The target was a PARCEL domain-containing protein from Mycoplasmatota, and the sequence used may be just one domain of it. Its binding site was a patch of loops, rich in aromatic side chains and bordered by polar and charged ones.

Target sequence: MFETWVIIQDQIYNVDQTECLQIGYFLDKKANKVQIIEFLPTTKKVPNVLPKEITSLSFAFQGNKNEFIDGIQYWDTSNITDMNHMFYWCFDFNQDISMWNTSNVTNMQSMFSWTSSFNQDISKWDVSNVLNMKNMFYTADKFNQDLSNWNVLKVKREFQNIGFVNPNWKSEHQPKFNKVIS

Starting minibinder, 65 residues: MSSFLERLRRRLREASDDDDEDEDELIDKFLRKHGLDPSSTSSDEFYEQLYEAFEEEFGDDDDEE

In silico complex, binder last:
């Protein structure tokens, strides 16, 4: 059978699986993207340096149980184009990631879907190249930051439904899809 | 743990009659069916309830926990 992916670097953990010692990643041959190997849900700490080859953080921290993941605050994300599902089902996650460079990201689908605690100020993220925000905040129950100044011009109409959002998030603080599209 | 979430998504997809429902909608229906609310309990308690609901509905599913 034809293989669609190839491991480039193995992921290595400490004994109790709370610290990733070496970031693993693989080539997705169909997408022609180098993608990070998902971290274990127990991960509390990762290397400070993100390998430059990685362009996709898809599902990276899916199901993570921790409020903070030490090390990600130092990551250079300038080469990342895909962050879909990055914090999917991270119920306790609430770390300041406002310093991340998102200017080359095109896919943020479900990035904070089912994040029950996340409410960090990401209003300064450059999202001008994002094409897909579908379900980005689906059941993100506490998120209510002011994202009304996000440049969402490139988000395609079929991907503008950001999900069943926090009912206390004022509509005037949500991304302005109709203004920038028209 | 990641394996459980993947199995849950797969089993829900297999049981769904509606090909148009996305992954989050399928999960939402499952949680409502079993009266589960991740915001009303701690994360550990929620996962315990979720495992119980999964076993109740799909039983003997070769869970490798």
């Amino acid at each position: 059978m034809f293989e669609t992916w190839v491991i480039i670097q193995d992921q290595i953990y400490n004994v109790d699986q709370t610290e990733c010692l070496q970031i693993g990643y693989f080539l997705d041959k169909k997408a022609n993207k180098v993608q990070i190997i998902e971290f274990l849900p127990t991960t509390k700490k990762v290397p400070n340096v993100l390998p430059k080859e990685i362009t996709s953080l898809s599902f990276a921290f899916q199901g993570n149980k921790n409020e903070f993941i030490d090390g990600i605050q130092y990551w250079d994300t300038s080469n990342i184009t895909d962050m879909n599902h990055m914090f999917y089902w991270c119920f306790d996650f609430n770390q300041d990631i406002s310093m991340w460079n998102t200017s080359n990201v095109t896919n943020m689908q479900s990035m904070f879907s089912w994040t029950s605690s996340f409410n960090q100020d990401i209003s300064k993220w450059d999202v001008s190249n994002v094409l897909n925000m579908k379900n980005m905040f689906y059941t993100a129950d506490k998120f209510n930051q002011d994202l009304s100044n996000w440049n969402v011009l490139k988000v395609k109409r079929e991907f503008q439904n950001i999900g069943f959002v926090n009912p206390n998030w004022k509509s005037e603080h949500q991304p302005k899809f109709n203004k920038v599209i028209s | 743990m990641s394996s459980f979430l993947e199995r849950l998504r797969r089993r829900l997809r297999e049981a769904s009659d509606d090909d148009d429902e996305d992954e989050d909608e399928l999960i939402d229906k499952f949680l409502r069916k079993h009266g589960l609310d991740p915001s009303s309990t701690s994360s550990d308690e929620f996962y315990e309830q979720l495992y119980e609901a999964f076993e109740e509905e799909f039983g003997d599913d070769d869970d490798e926990e």

Every structure and outcome described here was computed, and none was measured in an experiment.

In the starting model, binder L5, I27, F46, Y47 and L50 gathered around target W89, while binder I27, L31 and P38 covered target W114. Binder P38, F46 and Y47 also met target F91. Each step altered the best design so far, the incumbent, and all changes were in the binder.

The first step made D24N/S43T. D24, in helix 2, had hydrogen-bonded to target Y88, S113, W114 and N135, and S43, in helix 3, to target D92. The result was a predicted gain, and both changes were kept. N24 retained the bonds to Y88 and W114, T43 still bonded to D92, and binder S3 and Y47 picked up target Q62 and K65, respectively. A neutral amide may be cheaper to bury among aromatic rings than a carboxylate, even with fewer hydrogen bonds, although neither change was tested alone.

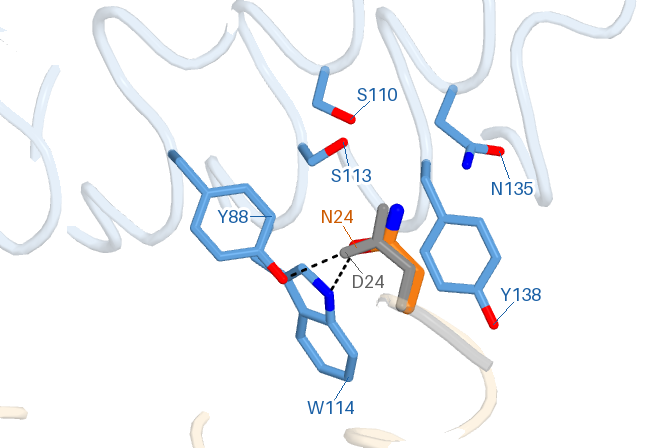
D24N near target Y88, W114, N135 and Y138, with the old side chain gray, the new one orange and target residues blue. Only one of the repeated predictions is pictured each time, with dashes for its possible hydrogen bonds; the text follows the consensus of the predictions, so the two can differ.

Next came R9I/E25V/Y47S. R9 had hydrogen-bonded to target Q62 and rested on F59, E25 had grazed target Y138, and Y47 had lain against target K65, W89 and F91. The variant scored below the incumbent. It could not be placed reliably on the target, so its contacts were unknown, but isoleucine cannot supply arginine's hydrogen bond, and serine offers much less surface than tyrosine.

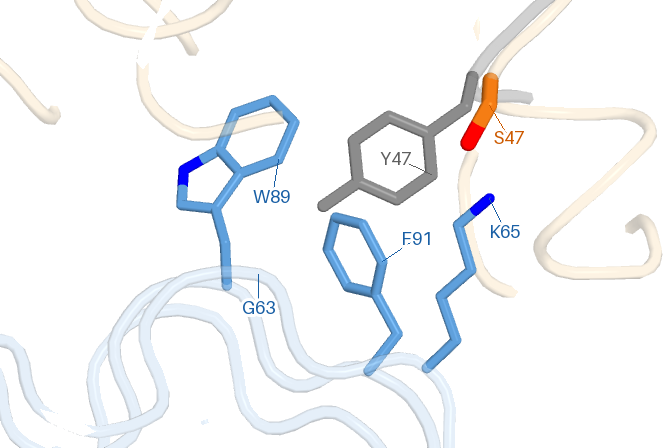
Y47S beside target K65, W89 and F91.

Step three, L5M/Y47R, changed two neighbors of target W89, of which L5 also touched target Q62. Predicted affinity was far lower, and the model found no dependable binding arrangement. Arginine may have put unwelcome positive charge near target K65, while the more flexible methionine may have fitted less snugly than leucine.

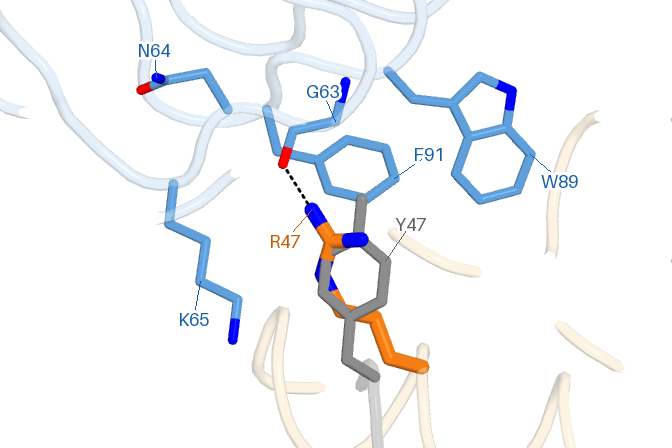
Y47R beside target K65, W89 and F91.

S3K/D28R replaced the hydrogen-bond partners of target Q62 and Y138, respectively; D28 had also leaned on target W114. The pair was predicted to weaken binding greatly. With the binder's position uncertain, one can only suggest that long, positive side chains could not reproduce the bonds made by short ones.

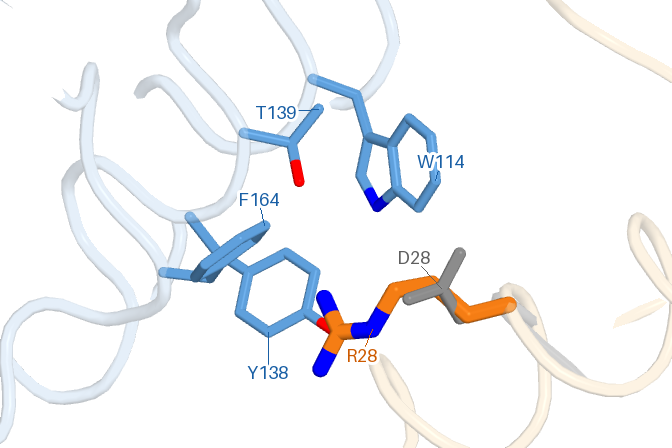
D28R, overlaid on the earlier pose, with target W114, Y138 and F164.

Step five combined M1K/L5K/P38M/Y47M. In the incumbent, M1 lay on target W5 and F26, L5 on target Q62 and W89, P38 on target F91 and W114, and Y47 on target K65, W89 and F91. A large predicted loss followed, with no trustworthy model of the complex. Putting a charge in place of the leucine against W89 was one plausible cause among several.

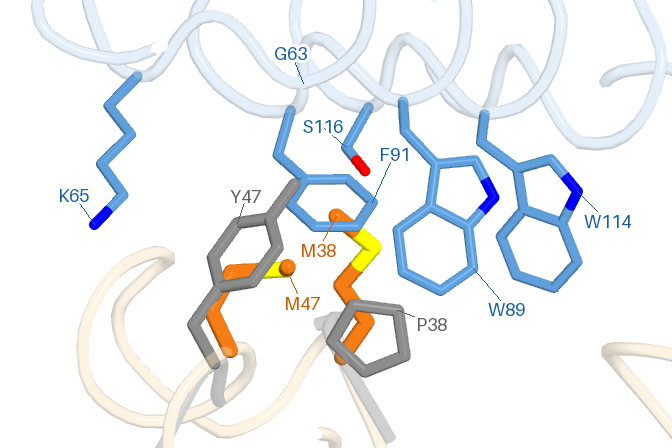
P38M/Y47M, overlaid on the earlier pose, with target W89, F91 and W114.

In N24Q/Y47N, the amide bonded to target Y88 and W114 grew by one carbon, and the ring against target W89 and F91 became a small amide. This design scored far below the incumbent and lacked a well-defined placement. Glutamine may have overshot its partners, but its effect could not be separated from that of Y47N.

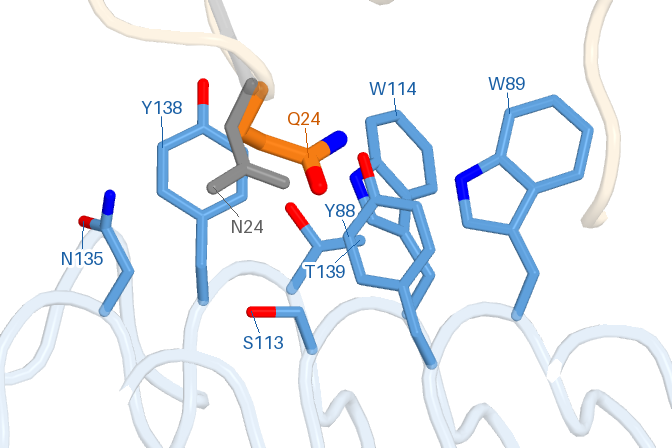
N24Q, overlaid on the earlier pose, among target Y88, W114 and Y138.

Step seven made S39K/L50I. S39, in a loop, had no lasting contact with the target, and L50, in helix 3, touched target W89. The changes were predicted to strengthen binding and joined the incumbent. K39 formed a salt bridge with target D141, I50 stayed on W89, and binder T43 reached target K65, although binder D22 lost a salt bridge to target K134. Giving an unused loop position a complementary charge probably helped, and isoleucine may have contributed too.

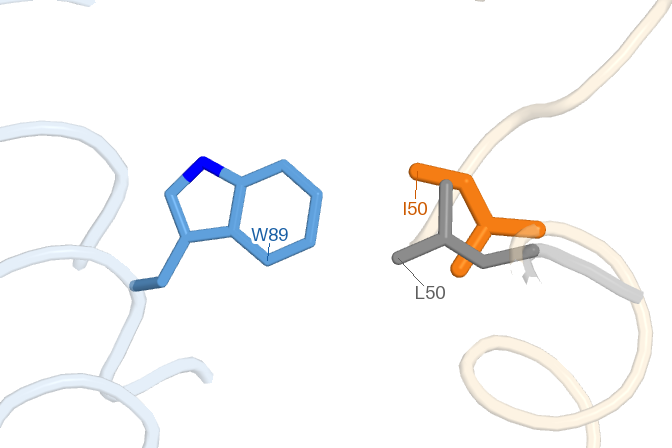
L50I next to target W89.

M1Y/E25L/I27M/P38M followed. M1 now lay on target P41 and E25 brushed target Y138, while I27 spanned target W89 and W114, and P38 target F91 and W114. The set was predicted to be deleterious. Both methionines kept those aromatic partners, and M38 added target S116, but Y1 and L25 made only glancing contact and binder N24 lost its hydrogen bond to target Y88. That bond, or the rigidity of proline, may have been worth more than the added hydrophobic surface.

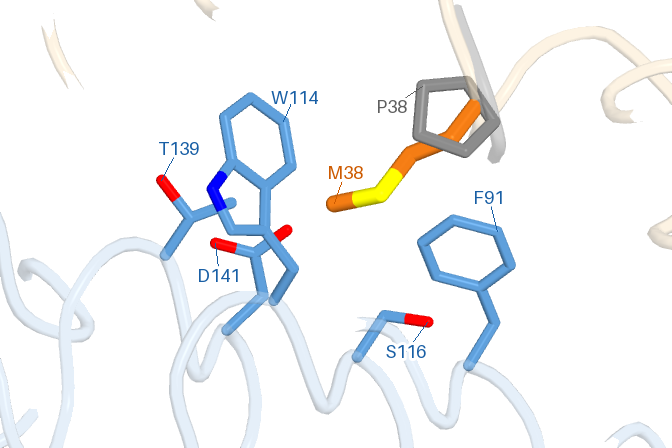
P38M with target F91, W114 and S116.

Step nine introduced T43W/F46W in helix 3. T43 had touched target K65 and hydrogen-bonded to D92, and F46 had sat against target W89 and F91. Predicted affinity fell steeply. W43 contacted target G63, K65 and F91 but made no bond to D92, and W46 found no new partners. The larger rings probably fitted poorly here, and the missing hydrogen bond may have added to the cost.

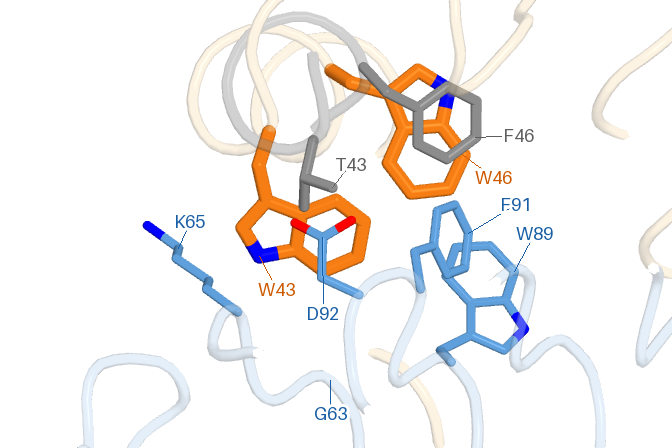
T43W/F46W with target K65, W89, F91 and D92.

Then came S2G/Y47N. S2 had only skimmed target E38, P41 and Q62, whereas Y47 pressed against target K65, W89 and F91 and hydrogen-bonded to the backbone of G63 and W89. The pair was predicted to be neutral and was not adopted. N47 made just a hydrogen bond to W89, and binder K39 and T43 lost their contacts with target D141 and K65, respectively. The tyrosine ring thus seemed dispensable in this setting, though the contacts did not explain why shedding so much cost so little.

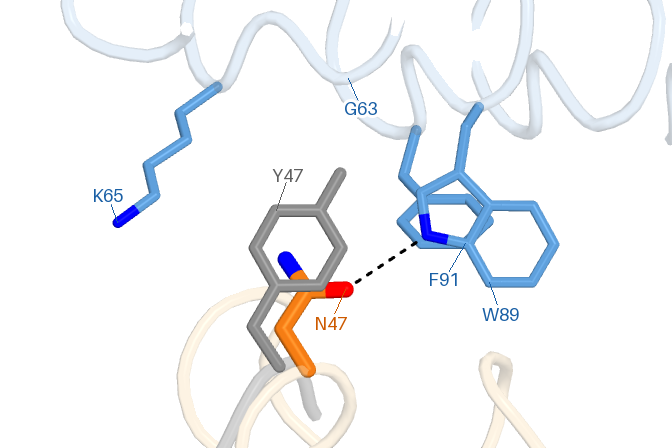
Y47N beside target G63, K65, W89 and F91.

Step eleven was S2G/D28M/I50V/E64D. D28 had rested on target W114 and Y138, hydrogen-bonding to the latter, and I50 on target W89. S2 was peripheral, and E64 had no stable partner. This variant scored above the incumbent and replaced it. M28 lay against both W114 and Y138, V50 still reached W89, and binder E25 now leaned on Y138 and hydrogen-bonded to it. Methionine likely suited the aromatic surface better than aspartate, with E25 taking over the polar role, but the credit belonged to the whole set.

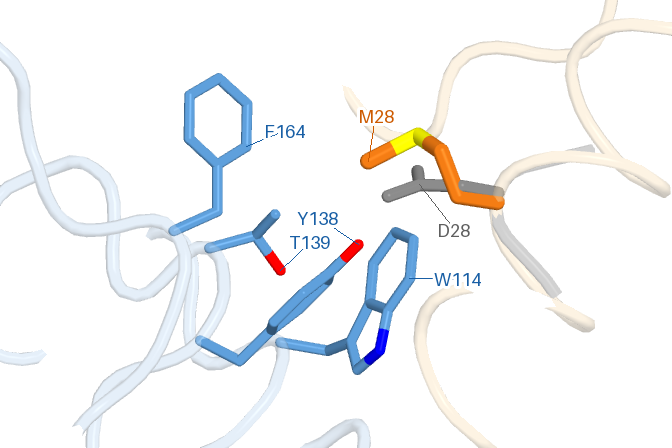
D28M with target W114, Y138 and F164.

E23D/L31P altered helix 2, where E23 hydrogen-bonded to target H85 and L31 covered target W114. It brought a large predicted loss, and the binding geometry became uncertain. Proline lacks the backbone NH that a helix relies on, so it may have distorted this segment, while the shorter aspartate may have fallen short of H85.

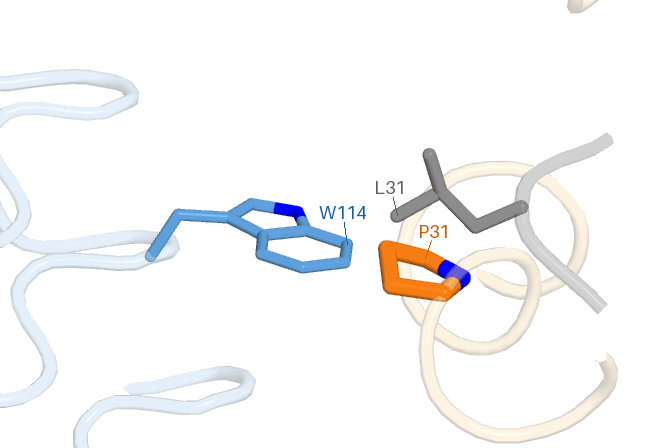
L31P next to target W114.

Step thirteen made Y47N/E57Q. Y47 had contacted target G63, K65, W89 and F91, while E57, further along helix 3, made no consistent contact. The pair was predicted to be strongly deleterious, and no reliable complex emerged. Since Y47N had been tolerated in step ten, either E57Q or the altered background may have mattered; the contacts could not say which.

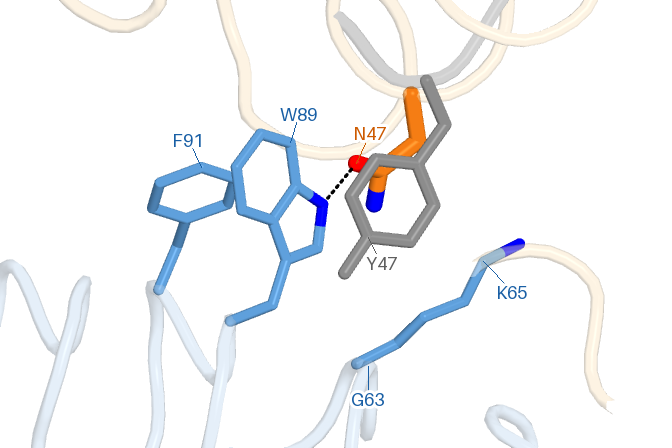
Y47N near target K65, W89 and F91.

E25L/I27W/M28V/Y47N paired the same tyrosine replacement with changes along helix 2. E25 had bonded to target Y138, I27 had nestled among target Y88, W89 and W114, and M28 had covered target W114 and Y138. Predicted affinity was much lower, with the binder's placement unresolved. Tryptophan may have been too bulky at position 27, valine is shorter than methionine and less at home in a helix, and leucine could not keep the bond to Y138.

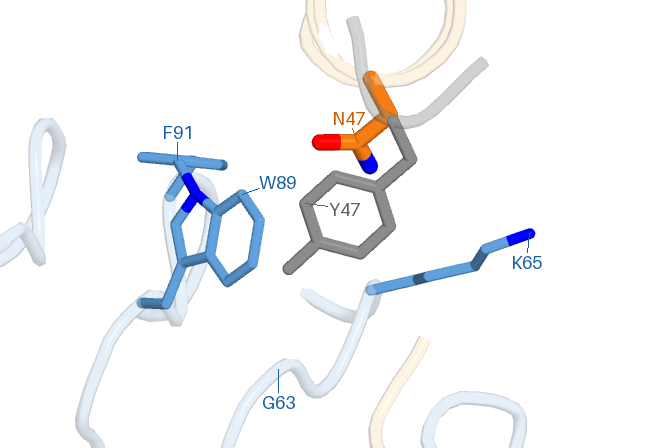
Y47N with target G63, K65, W89 and F91 around it.

Step fifteen tried E6D/R13Q/Y47N. Neither E6 nor R13, both in helix 1, had a regular partner on the target, and Y47 still lay against target G63, K65, W89 and F91. The combination was predicted to be beneficial and became the incumbent. D6 hydrogen-bonded to target Q62, despite lying near the like charge of target E38, N47 hydrogen-bonded to W89, and Q13 stayed out of the interface. The new bond to Q62 may have helped. Step thirteen had applied Y47N to the very same design, so the accompanying changes evidently decided the difference.

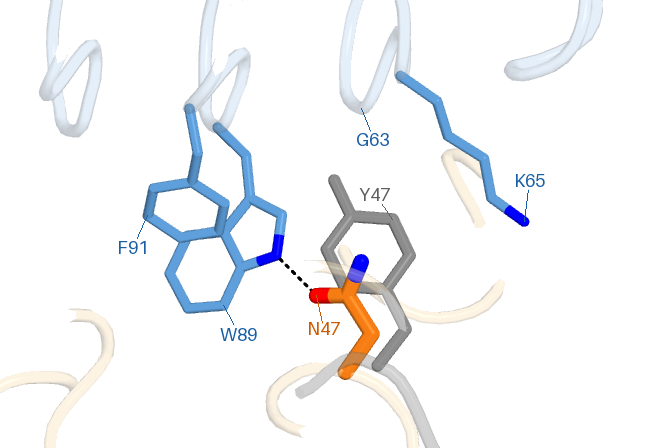
Y47N alongside target K65, W89 and F91.

D60P/D63E changed the acidic tail, where neither residue held on to the target. Predicted affinity was essentially unchanged, and the incumbent stayed. The new residues found no lasting partners either, as might be expected away from the interface.

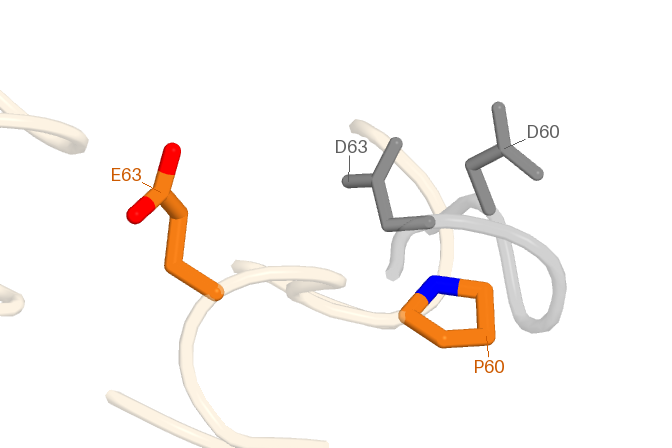
D60P/D63E, with the old binder overlaid on the new pose and no target residue near enough to draw.

Step seventeen made R9V/D22L/N24W. R9 had hydrogen-bonded to target Q62, D22 had paired with target K134 again and bonded to N135, and N24 had bonded to target Y88 and W114 and, through its backbone, Y138. The variant scored far below the incumbent and could not be positioned with any certainty. Stripping out these polar side chains, and crowding position 24 with a large ring, probably undid the hydrogen-bond network.

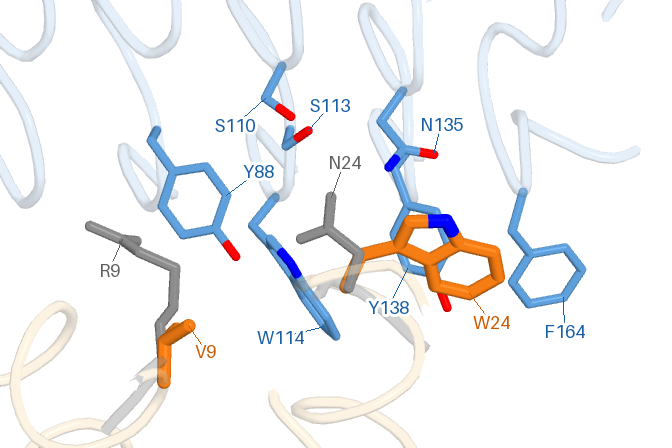
N24W/R9V, overlaid on the earlier pose, with target Y88, W114, N135 and Y138.

G2K/N24L/E25A/R32T came next. N24 had sat among target Y88, W114 and Y138, and E25 had bonded to Y138, while G2 lightly touched target E38 and Q62, and R32 target F164. The changes were predicted to weaken binding severely, again leaving no credible arrangement. Leucine is close to asparagine in size, but neither its side chain nor alanine's can hydrogen-bond, which may account for the loss.

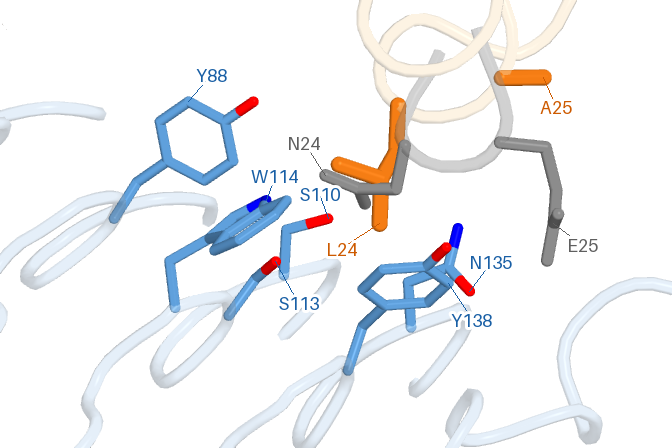
N24L/E25A with target Y88, W114, N135 and Y138.

The best design overall was the one from step fifteen, which carried S2G/E6D/R13Q/D24N/D28M/S39K/S43T/Y47N/L50V. It scored far above the starting design, and its interface was modelled with confidence.

Final sequence: MGSFLDRLRRRLQEASDDDDEDENELIMKFLRKHGLDPKSTSTDEFNEQVYEAFEEEFGDDDDDE

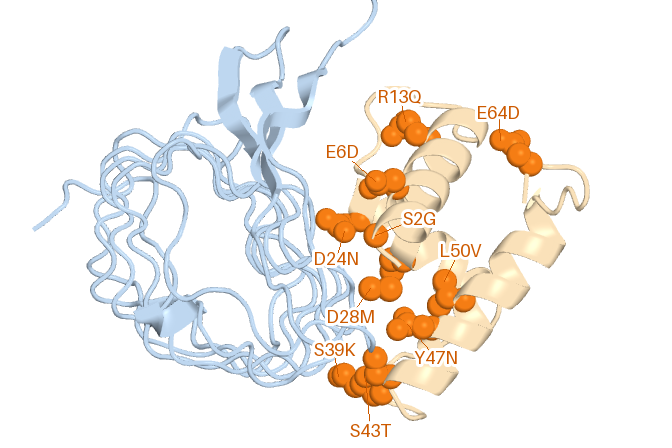
The whole final complex, with the target pale blue, the binder pale orange and side chains that differ from the start as orange spheres.

The predictions favored a binder that covered the target's aromatic rings with moderately sized nonpolar side chains. Binder L5, I27, F46 and V50 lay on target W89, binder I27, M28 and L31 on target W114, and binder P38 and F46 on target F91. Among those rings, a short neutral amide was preferred at binder position 24, bonding to target Y88 and W114. Position 50 accommodated leucine, isoleucine or valine, and position 47 took tyrosine or, in some combinations only, asparagine.

Around this core, the favored design matched polar partners: binder D6 and R9 with target Q62, D22 with target K134 and N135, E23 with target H85, E25 with target Y138, K39 with target D141, T43 with target D92, and D44 with target K65. Because changes always came in groups, the warnings are inferences. The predictions disfavored designs with tryptophan at binder positions 24, 27, 43 or 46, positive charge at 5, 28 or 47, proline within helix 2, or nonpolar replacements for the hydrogen-bonding residues at 9, 22, 24 and 25.